# Shaping a minibinder against a MOSC domain-containing protein

Our target is a MOSC domain-containing protein, or possibly one domain of it. The site combines a helix bearing both hydrophobic and charged side chains, the stretch that follows it, and neighboring strand and loop residues.

Here is the target: MIPTLTLLASDTVQLLTRSPAHNFFGHHGGPAGEAAVEVVDALECIAGRGVRGDRFFDYRPDYKGQITFFALETFVQLQRELGSPLARPEATRRNVFTRGIDLASLVGSEFELQGVRFFGTEECRPCYWMDQALGPGANDWLRGRGGLRARILSDGWLRQ

And here is our starting minibinder, 64 residues long: QFEDLHNAAKNYLKQYDTTQAKKFLKIAEVYIEIADEITEDQRKEYRKQVKGLLKEVREFEASQ

Predicted complex (target, then binder):
């Protein structure tokens, strides 16, 4: 079977973010903390390595989550469900916010966006920080809706 | 929900933060597309408001 390359429109990209550092754990009942997140005009994608300046850059060989995608439609649904209209999409710590694509359909598939090639590896599960970052109930609501992890197959730039 | 998003974008533009203003306008565009609690007349009006404010943001960026 020959894999099919899915070509995504350039305006699939709606927002781009980068998270230079990992969140840190709370201990002995103390609250966990969040690292800074940057909304950016462009992301540098480096094949096999990740997004330059992101916390998973050079994380380990063949890492499944070199870059992450999240549907902006899903985020707006979450805002509506939680009654949190000003919750910030970058708090999900996903790199690329999309419009008009079913990200789940890209698991196990090669796709191209703005000239950069990717392989969708798996659903990106919500992390334990979601309730803290987005409000109570966010983590549970995002199960099965957490976005897409991918490997980067070619060098290039994604732009808003 | 639309008013919150549009007001946030407006306030960020007043602070010269066009990145944040555009972010909230993109969120507002998606809200308009998917919300089932608004009427088609409201949807048309909200689209007009988003387009107008985005134009203001872009004009500010061009003047820099």
């Amino acid at each position: 079977m020959i894999p099919t390359l899915t070509l995504l429109a350039s305006d699939t990209v709606q927002l781009l973010t980068r998270s230079p550092a990992h969140n840190f754990f709370g201990h002995h009942g103390g609250p966990a903390g969040e690292a800074a997140v940057e909304v950016v005009d462009a992301l540098e994608c480096i094949a096999g390595r990740g997004v330059r300046g992101d916390r998973f850059f050079d994380y380990r060989p063949d890492y499944k989550g070199q870059i992450t995608f999240f549907a902006l439609e899903t985020f707006v649904q979450l805002q509506r469900e939680l009654g949190s209209p000003l919750a910030r999409p970058e708090a999900t710590r996903r790199n690329v916010f999309t419009r008009g694509i079913d990200l789940a359909s890209l698991v196990g598939s090669e796709f191209e966006l703005q000239g950069v090639r990717f392989f969708g590896t798996e659903e990106c599960r919500p992390c334990y920080w979601m309730d803290q970052a987005l409000g109570p109930g966010a983590n549970d609501w995002l199960r099965g809706r957490g976005g897409l992890r991918a490997r980067i197959l070619s060098d290039g730039w994604l732009r808003q | 929900q639309f008013e919150d998003l549009h007001n946030a974008a407006k306030n960020y533009l007043k602070q010269y933060d066009t990145t944040q203003a555009k972010k909230f306008l993109k969120i507002a565009e998606v809200y308009i597309e998917i919300a089932d609690e608004i009427t088609e007349d409201q949807r048309k009006e909200y689209r007009k408001q988003v387009k107008g404010l985005l134009k203001e943001v872009r004009e500010f960026e061009a003047s820099q």

Every structure and change in binding I describe is a computational prediction, with no measurement behind it. Each step alters the best design so far, the incumbent, and is judged against it.

## The second helix and the N-terminus

We begin in the binder's second helix with Glu29 to Asp, and predicted binding improves. Both side chains form a salt bridge with the target's Arg99. Aspartate is one methylene shorter, so it may hold that bridge at a smaller cost in flexibility. We carry Asp29 forward.

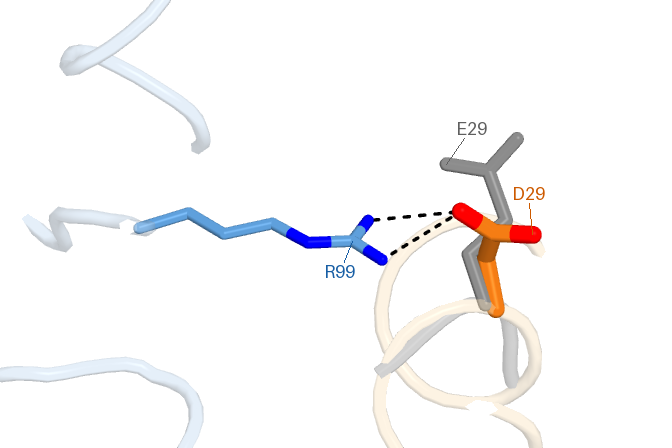
Glu29 to Asp beside the target's Arg99, with the old side chain gray, the new one orange and target residues blue. Dashes in these pictures mark polar contacts in a single prediction; only those that persist from model to model count as bonds in the text.

Next, in the same helix, comes Ile27 to Leu. Computationally, this variant binds less well than the incumbent. Isoleucine rests against the target's Pro89, while leucine also reaches Leu72 and Val76. Elsewhere, the binder's Gln1 leaves the target's Pro85, but the contacts offer no clear explanation. Ile27 stays.

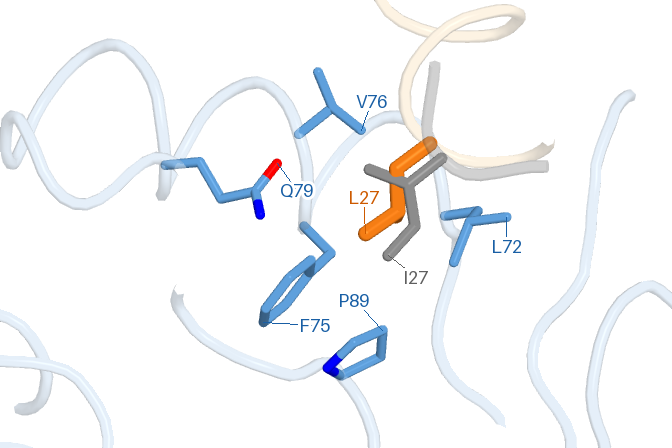
Ile27 to Leu among the target's Leu72, Val76 and Pro89.

Farther along, Ile34 to Gln gives what is predicted to be a worse binder. Isoleucine lies against the target's Val76 and Gln77. Glutamine keeps Val76, gives up Gln77 and hydrogen-bonds to the backbone of Glu73. That bond may not repay the cost of stripping water from an amide, and we keep Ile34.

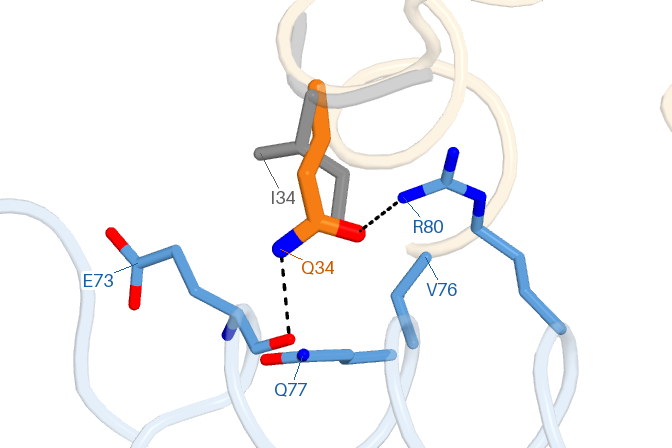
Ile34 to Gln with the target's Glu73, Val76 and Gln77.

Now we pair Gln1 to Met, at the binder's N-terminus, with Ile27 to Asn. The computed verdict is a large loss. In the incumbent, Gln1 hydrogen-bonds to the target's Gln79 and touches Pro85, and Ile27 meets the target's Pro89. The variant cannot be placed reliably on the target, and this step alone cannot tell us which substitution is responsible. The pair is dropped.

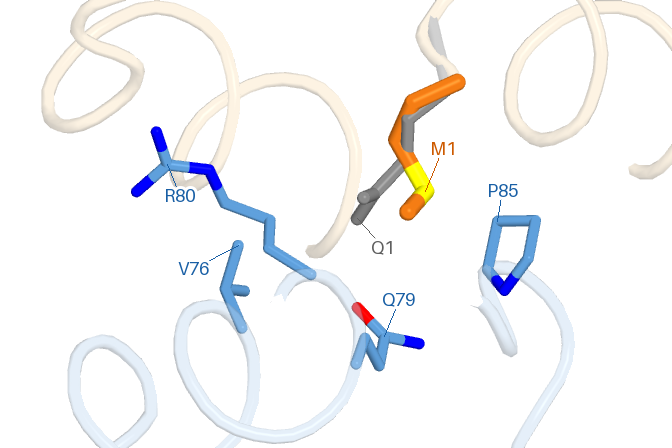
Gln1 to Met, laid onto the earlier design's pose, near the target's Gln79, Arg80 and Pro85.

With Gln1 to Met alone, predicted affinity improves on the incumbent. Methionine gives up the hydrogen bond and lies along the target's Gln79, Arg80 and Pro85. Even polar side chains have hydrocarbon stems, which a flexible nonpolar residue can cover. We adopt Met1, and suspicion for the previous loss falls on Asn27.

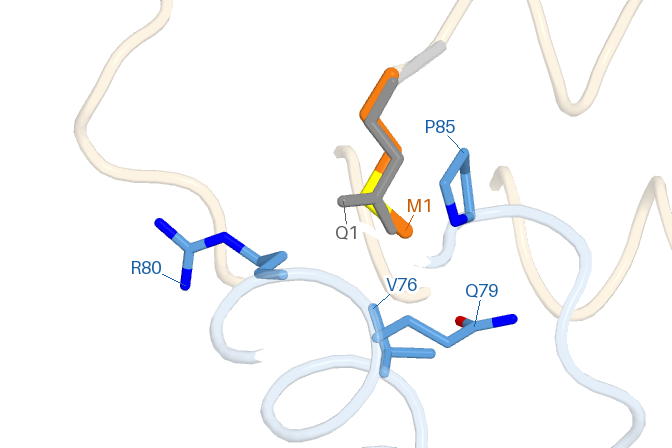
Gln1 to Met beside the target's Gln79, Arg80 and Pro85.

## Around the rim and across the center

Gln20 to Asp, early in the second helix, appears to have no real effect on modelled binding. Glutamine only grazes the target's Val39 and Glu90. Aspartate forms a salt bridge with the target's Arg88, which also gains a hydrogen bond from the binder's Tyr12. But the new charge sits near Glu90, and the binder's Lys23 slips off the target's Pro89. These effects plausibly cancel, and Gln20 remains.

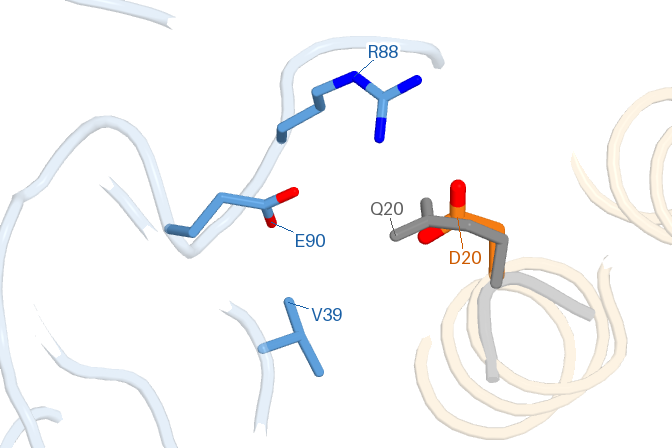
Gln20 to Asp with the target's Val39, Arg88 and Glu90.

After Asp4 to Leu in the first helix and Val30 to Phe in the second, predicted binding is sharply reduced. Asp4 touches the target's Pro85, while Val30 nestles among the target's Leu72, Glu73, Val76 and Arg99. No dependable bound structure emerges for the variant. I suspect the ring is too large for valine's space, though neither substitution is tested alone. We keep neither.

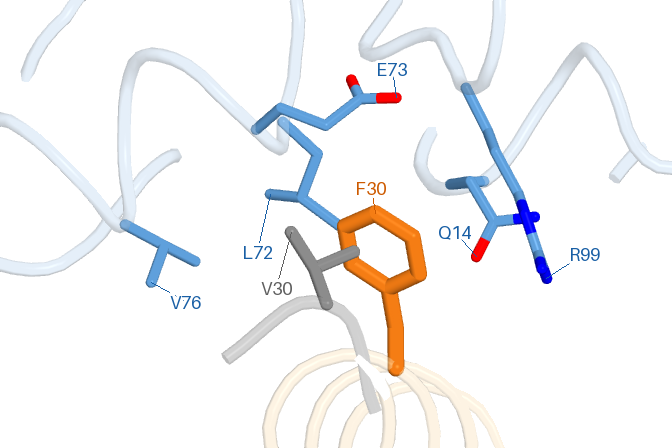
Val30 to Phe among the target's Leu72, Glu73, Val76 and Arg99.

The binder carrying Asp4 to Glu is computed to bind about as well as the incumbent. Either acid leans on the target's Pro85, and the extra length finds no new partner. Asp4 stays.

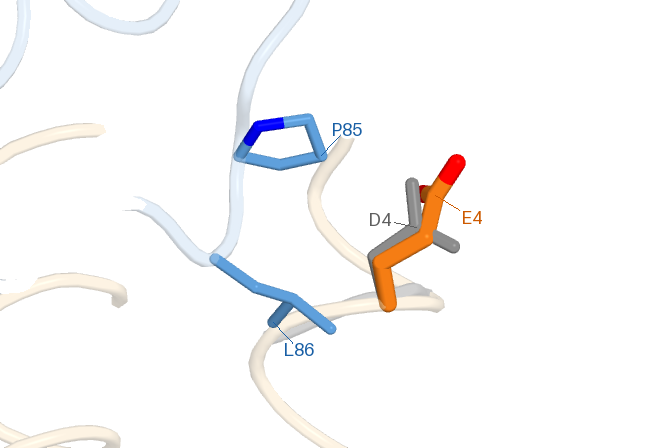
Asp4 to Glu near the target's Pro85 and Leu86.

Met1 to Asp is expected to make a far worse binder. Where methionine covers the target's Gln79, Arg80 and Pro85, aspartate scarcely reaches Pro85. A new contact between the binder's Lys26 and the target's Leu15 evidently cannot compensate. Aspartate seems too short and too strongly hydrated for this surface, so we retain Met1.

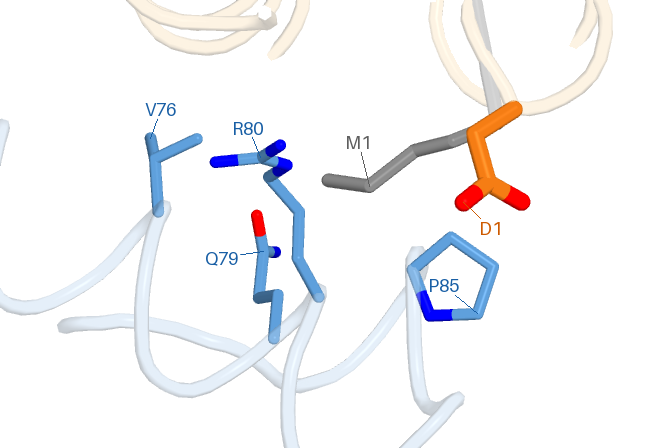
Met1 to Asp with the target's Gln79, Arg80 and Pro85.

For Ile27 to Ala, the predicted verdict is a heavy loss. Isoleucine meets the target's Pro89, whereas the alanine variant has no trustworthy placement at all. Together with the asparagine result, this suggests that position 27 needs substantial nonpolar bulk. The incumbent stands.

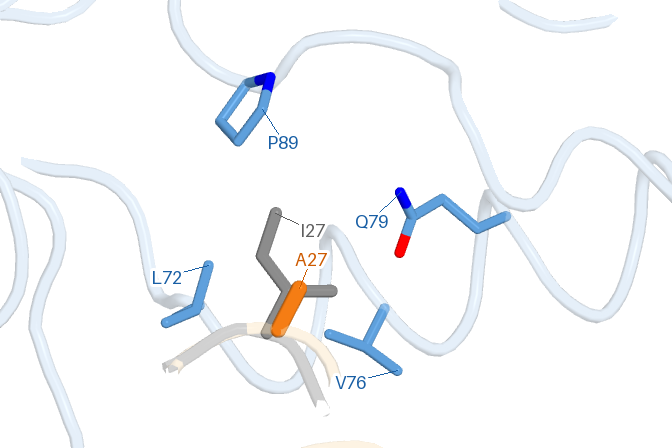
Ile27 to Ala, laid onto the earlier design's pose, near the target's Leu72, Val76 and Pro89.

Take Ala8 to Gln in the first helix together with Glu37 to Pro in the loop after the second. Predicted affinity falls far below the incumbent's. Glutamine settles against the target's Leu86, which alanine hardly reaches, but proline forfeits Glu37's salt bridge to the target's Arg80. The binder's Asp36 loses its bridge to that arginine too, and its Met1 and Phe24 part from the target's Pro85 and Leu86, respectively. Lost charge pairing or crowding by glutamine could each contribute, and both substitutions are discarded.

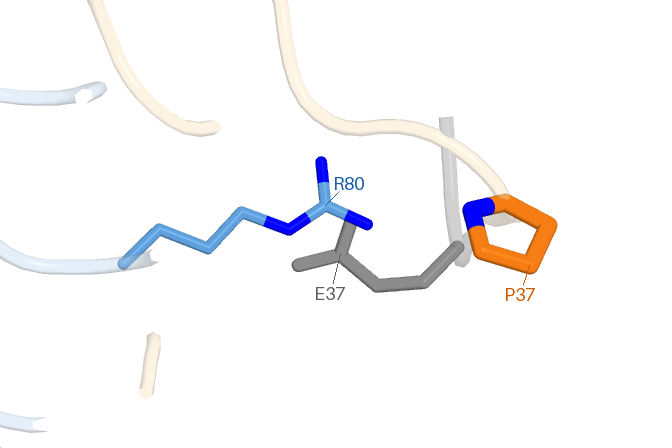
Glu37 to Pro beside the target's Arg80.

## Along the face of the second helix

Lys23 to Thr appears to leave computed binding about where it is. Threonine preserves lysine's contacts with the target's Leu15 and Pro89 but loses Glu90, salt bridge included. The binder's Gln20 now hydrogen-bonds to that glutamate, its Leu5 and Phe24 pick up the target's Pro85 and Arg88, and its Ile34 leaves the target's Gln77. The bridge looks replaceable, but with nothing gained, Lys23 stays.

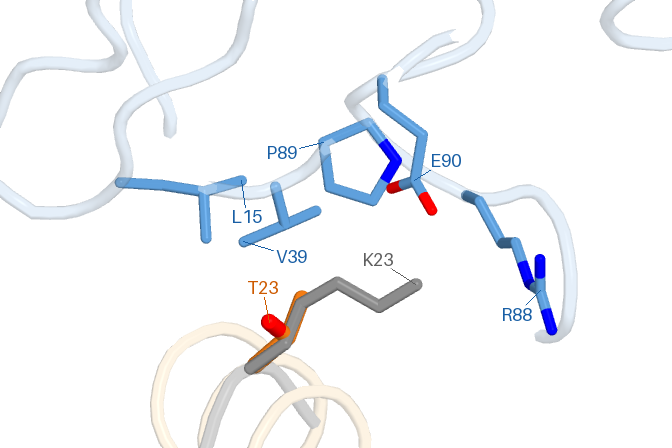
Lys23 to Thr with the target's Leu15, Pro89 and Glu90.

After Glu33 to Ser, predicted binding is essentially unchanged. Glutamate pairs with the target's Arg99 but also sits near the like-charged Glu73. Serine removes that repulsion and offers Arg99 a hydrogen bond instead, probably an even trade. We keep Glu33.

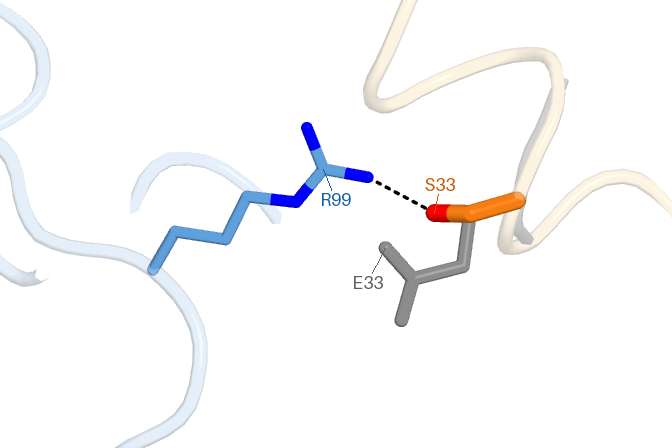
Glu33 to Ser beside the target's Arg99.

Now combine Lys23 to Ile with Ile27 to Leu. Computationally, this binder compares favorably with the incumbent. Ile23 exchanges the target's Glu90 for Val39 while keeping Leu15 and Pro89. Leu27 keeps the target's Pro89 and adds Phe75 and Val76. As with threonine at 23, the binder's Gln20 bonds to Glu90 and its Phe24 meets Arg88, while its Met1 and Ile34 release the target's Pro85 and Gln77.

Recall that Leu27 without Ile23 lowers predicted binding in an earlier background. These positions are a helical turn apart, so they may fit together as one hydrophobic patch, though Ile23 is never tested alone. Both go forward.

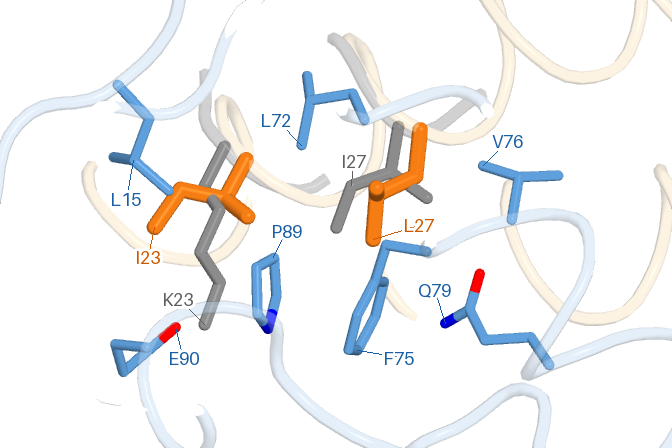
Lys23 to Ile and Ile27 to Leu among the target's Leu15, Phe75, Val76, Pro89 and Glu90.

## Facing the target from Pro85 to Glu90

Asp4 to Met is predicted to be a neutral change. Methionine rests on the target's Pro85 just as aspartate and glutamate do, which suggests that this contact cares little about charge. Asp4 remains.

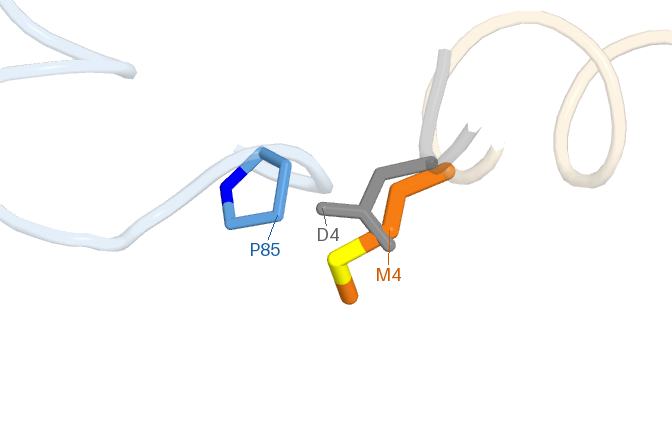
Asp4 to Met beside the target's Pro85.

For Gln20 to His with Glu33 to Ser, the computed verdict is a draw. Histidine preserves the hydrogen bond to the target's Glu90 and adds contact with Arg88. Serine again replaces the salt bridge to the target's Arg99 with a hydrogen bond and relieves the repulsion from Glu73. These positions seem to accept several polar arrangements, and the incumbent is unchanged.

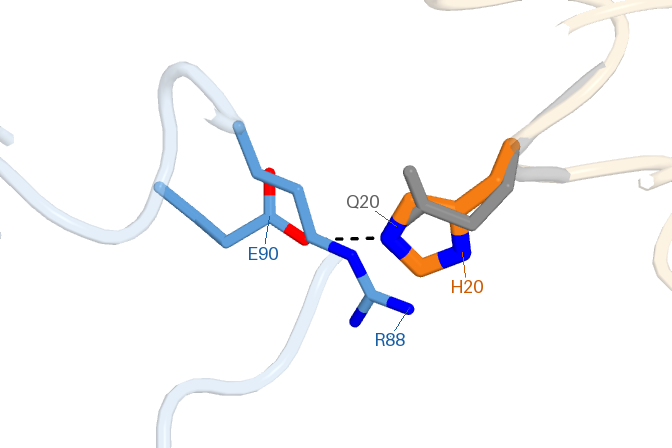
Gln20 to His with the target's Arg88 and Glu90.

With Tyr12 to Glu in the first helix and Thr19 to Tyr in the second, predicted affinity declines. Glu12 forms a salt bridge with the target's Arg88, which Tyr12 only brushes. Tyr19 abandons threonine's contact with the target's Val39 and merely skims Asp41. The binder's Gln20 and Phe24 also lose hold of the target's Glu90 and Arg88. The new bridge apparently cannot offset these losses, and we take neither substitution.

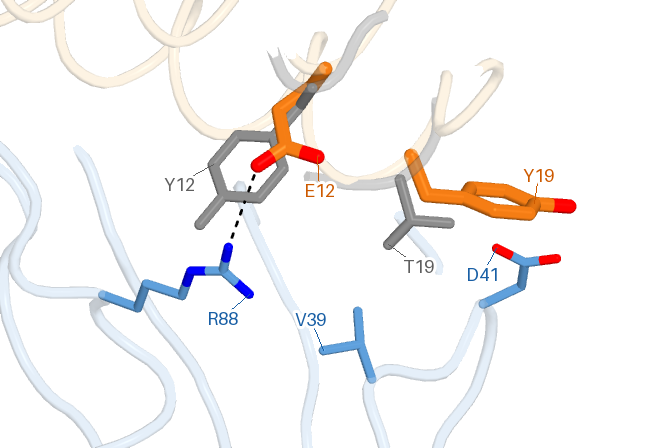
Thr19 to Tyr and Tyr12 to Glu near the target's Val39, Asp41 and Arg88.

Ile23 to Phe with Phe24 to Ile appears to impair modelled binding severely. Phe23 keeps the target's Leu15 and Pro89 but swaps Val39 for Leu72. Ile24 loses the target's Leu86 and nearly loses Arg88. Their neighbors shift as well: Thr19 leaves the target's Val39, Gln20 switches from Glu90 to Arg88, Leu27 moves from Phe75 to Leu72, and Ile34 regains Gln77. The binder's composition is identical, so the placement of the ring seems to matter, though we cannot separate the two substitutions. We set both aside.

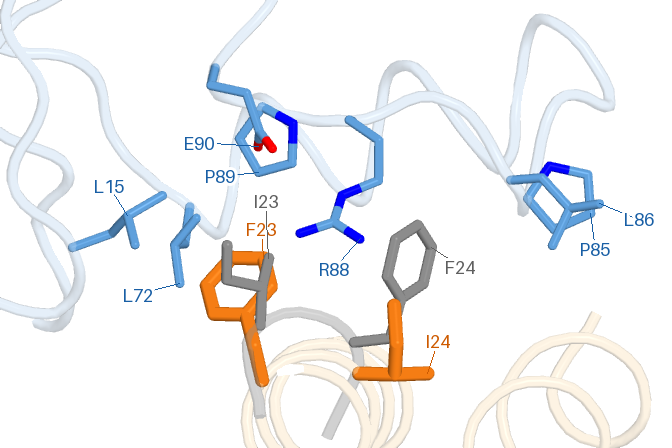
Ile23 to Phe and Phe24 to Ile among the target's Leu15, Leu72, Leu86, Arg88 and Pro89.

After Phe24 to Tyr, predicted binding is much the same. The ring still lies on the target's Leu86 and the residue gains a hydrogen bond to its backbone, perhaps balancing the lost contact with Arg88. Phe24 stays.

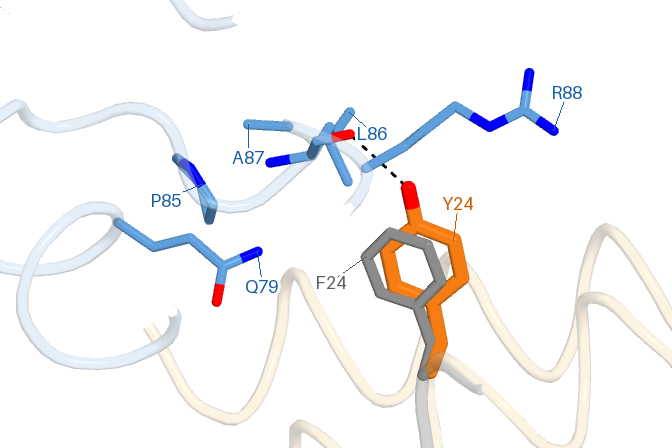
Phe24 to Tyr beside the target's Leu86 and Arg88.

## The interface as a whole

The best design overall carries Gln1 to Met, Lys23 to Ile, Ile27 to Leu and Glu29 to Asp. It is predicted to bind far better than the start, with a confidently modelled interface.

Here is its sequence: MFEDLHNAAKNYLKQYDTTQAKIFLKLADVYIEIADEITEDQRKEYRKQVKGLLKEVREFEASQ

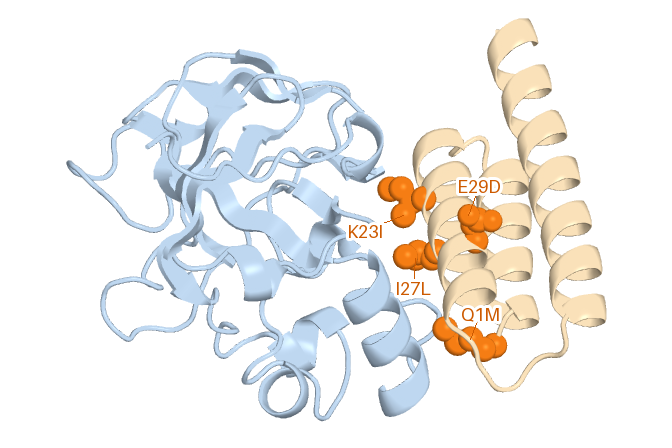
The whole final complex, with the target pale blue, the binder pale orange and the side chains that differ from the start as orange spheres.

So what does this target want? The predictions favor a helix with a closely fitted hydrophobic face. The binder's Ile23, Leu27, Val30, Tyr31 and Ile34 cover the target's Leu15, Val39, Leu72, Phe75, Val76 and Pro89. Position 27 calls for a sizable aliphatic side chain, best chosen together with position 23. An aromatic ring at 24 suits the target's Leu86, and methionine at 1 suits the stems of its Gln79 and Arg80.

Around that face, the favored design places acids beside the target's arginines, with Asp29, preferred over glutamate, at Arg99 and Glu37 at Arg80. Binder positions 4, 20 and 33 leave some freedom.

The predictions argue against a tiny or polar residue at binder position 27, aspartate at 1 and glutamine at 34. On the less certain evidence of paired substitutions, they also discourage a large ring at 19 or 30, proline at 37, and moving the ring from 24 to 23.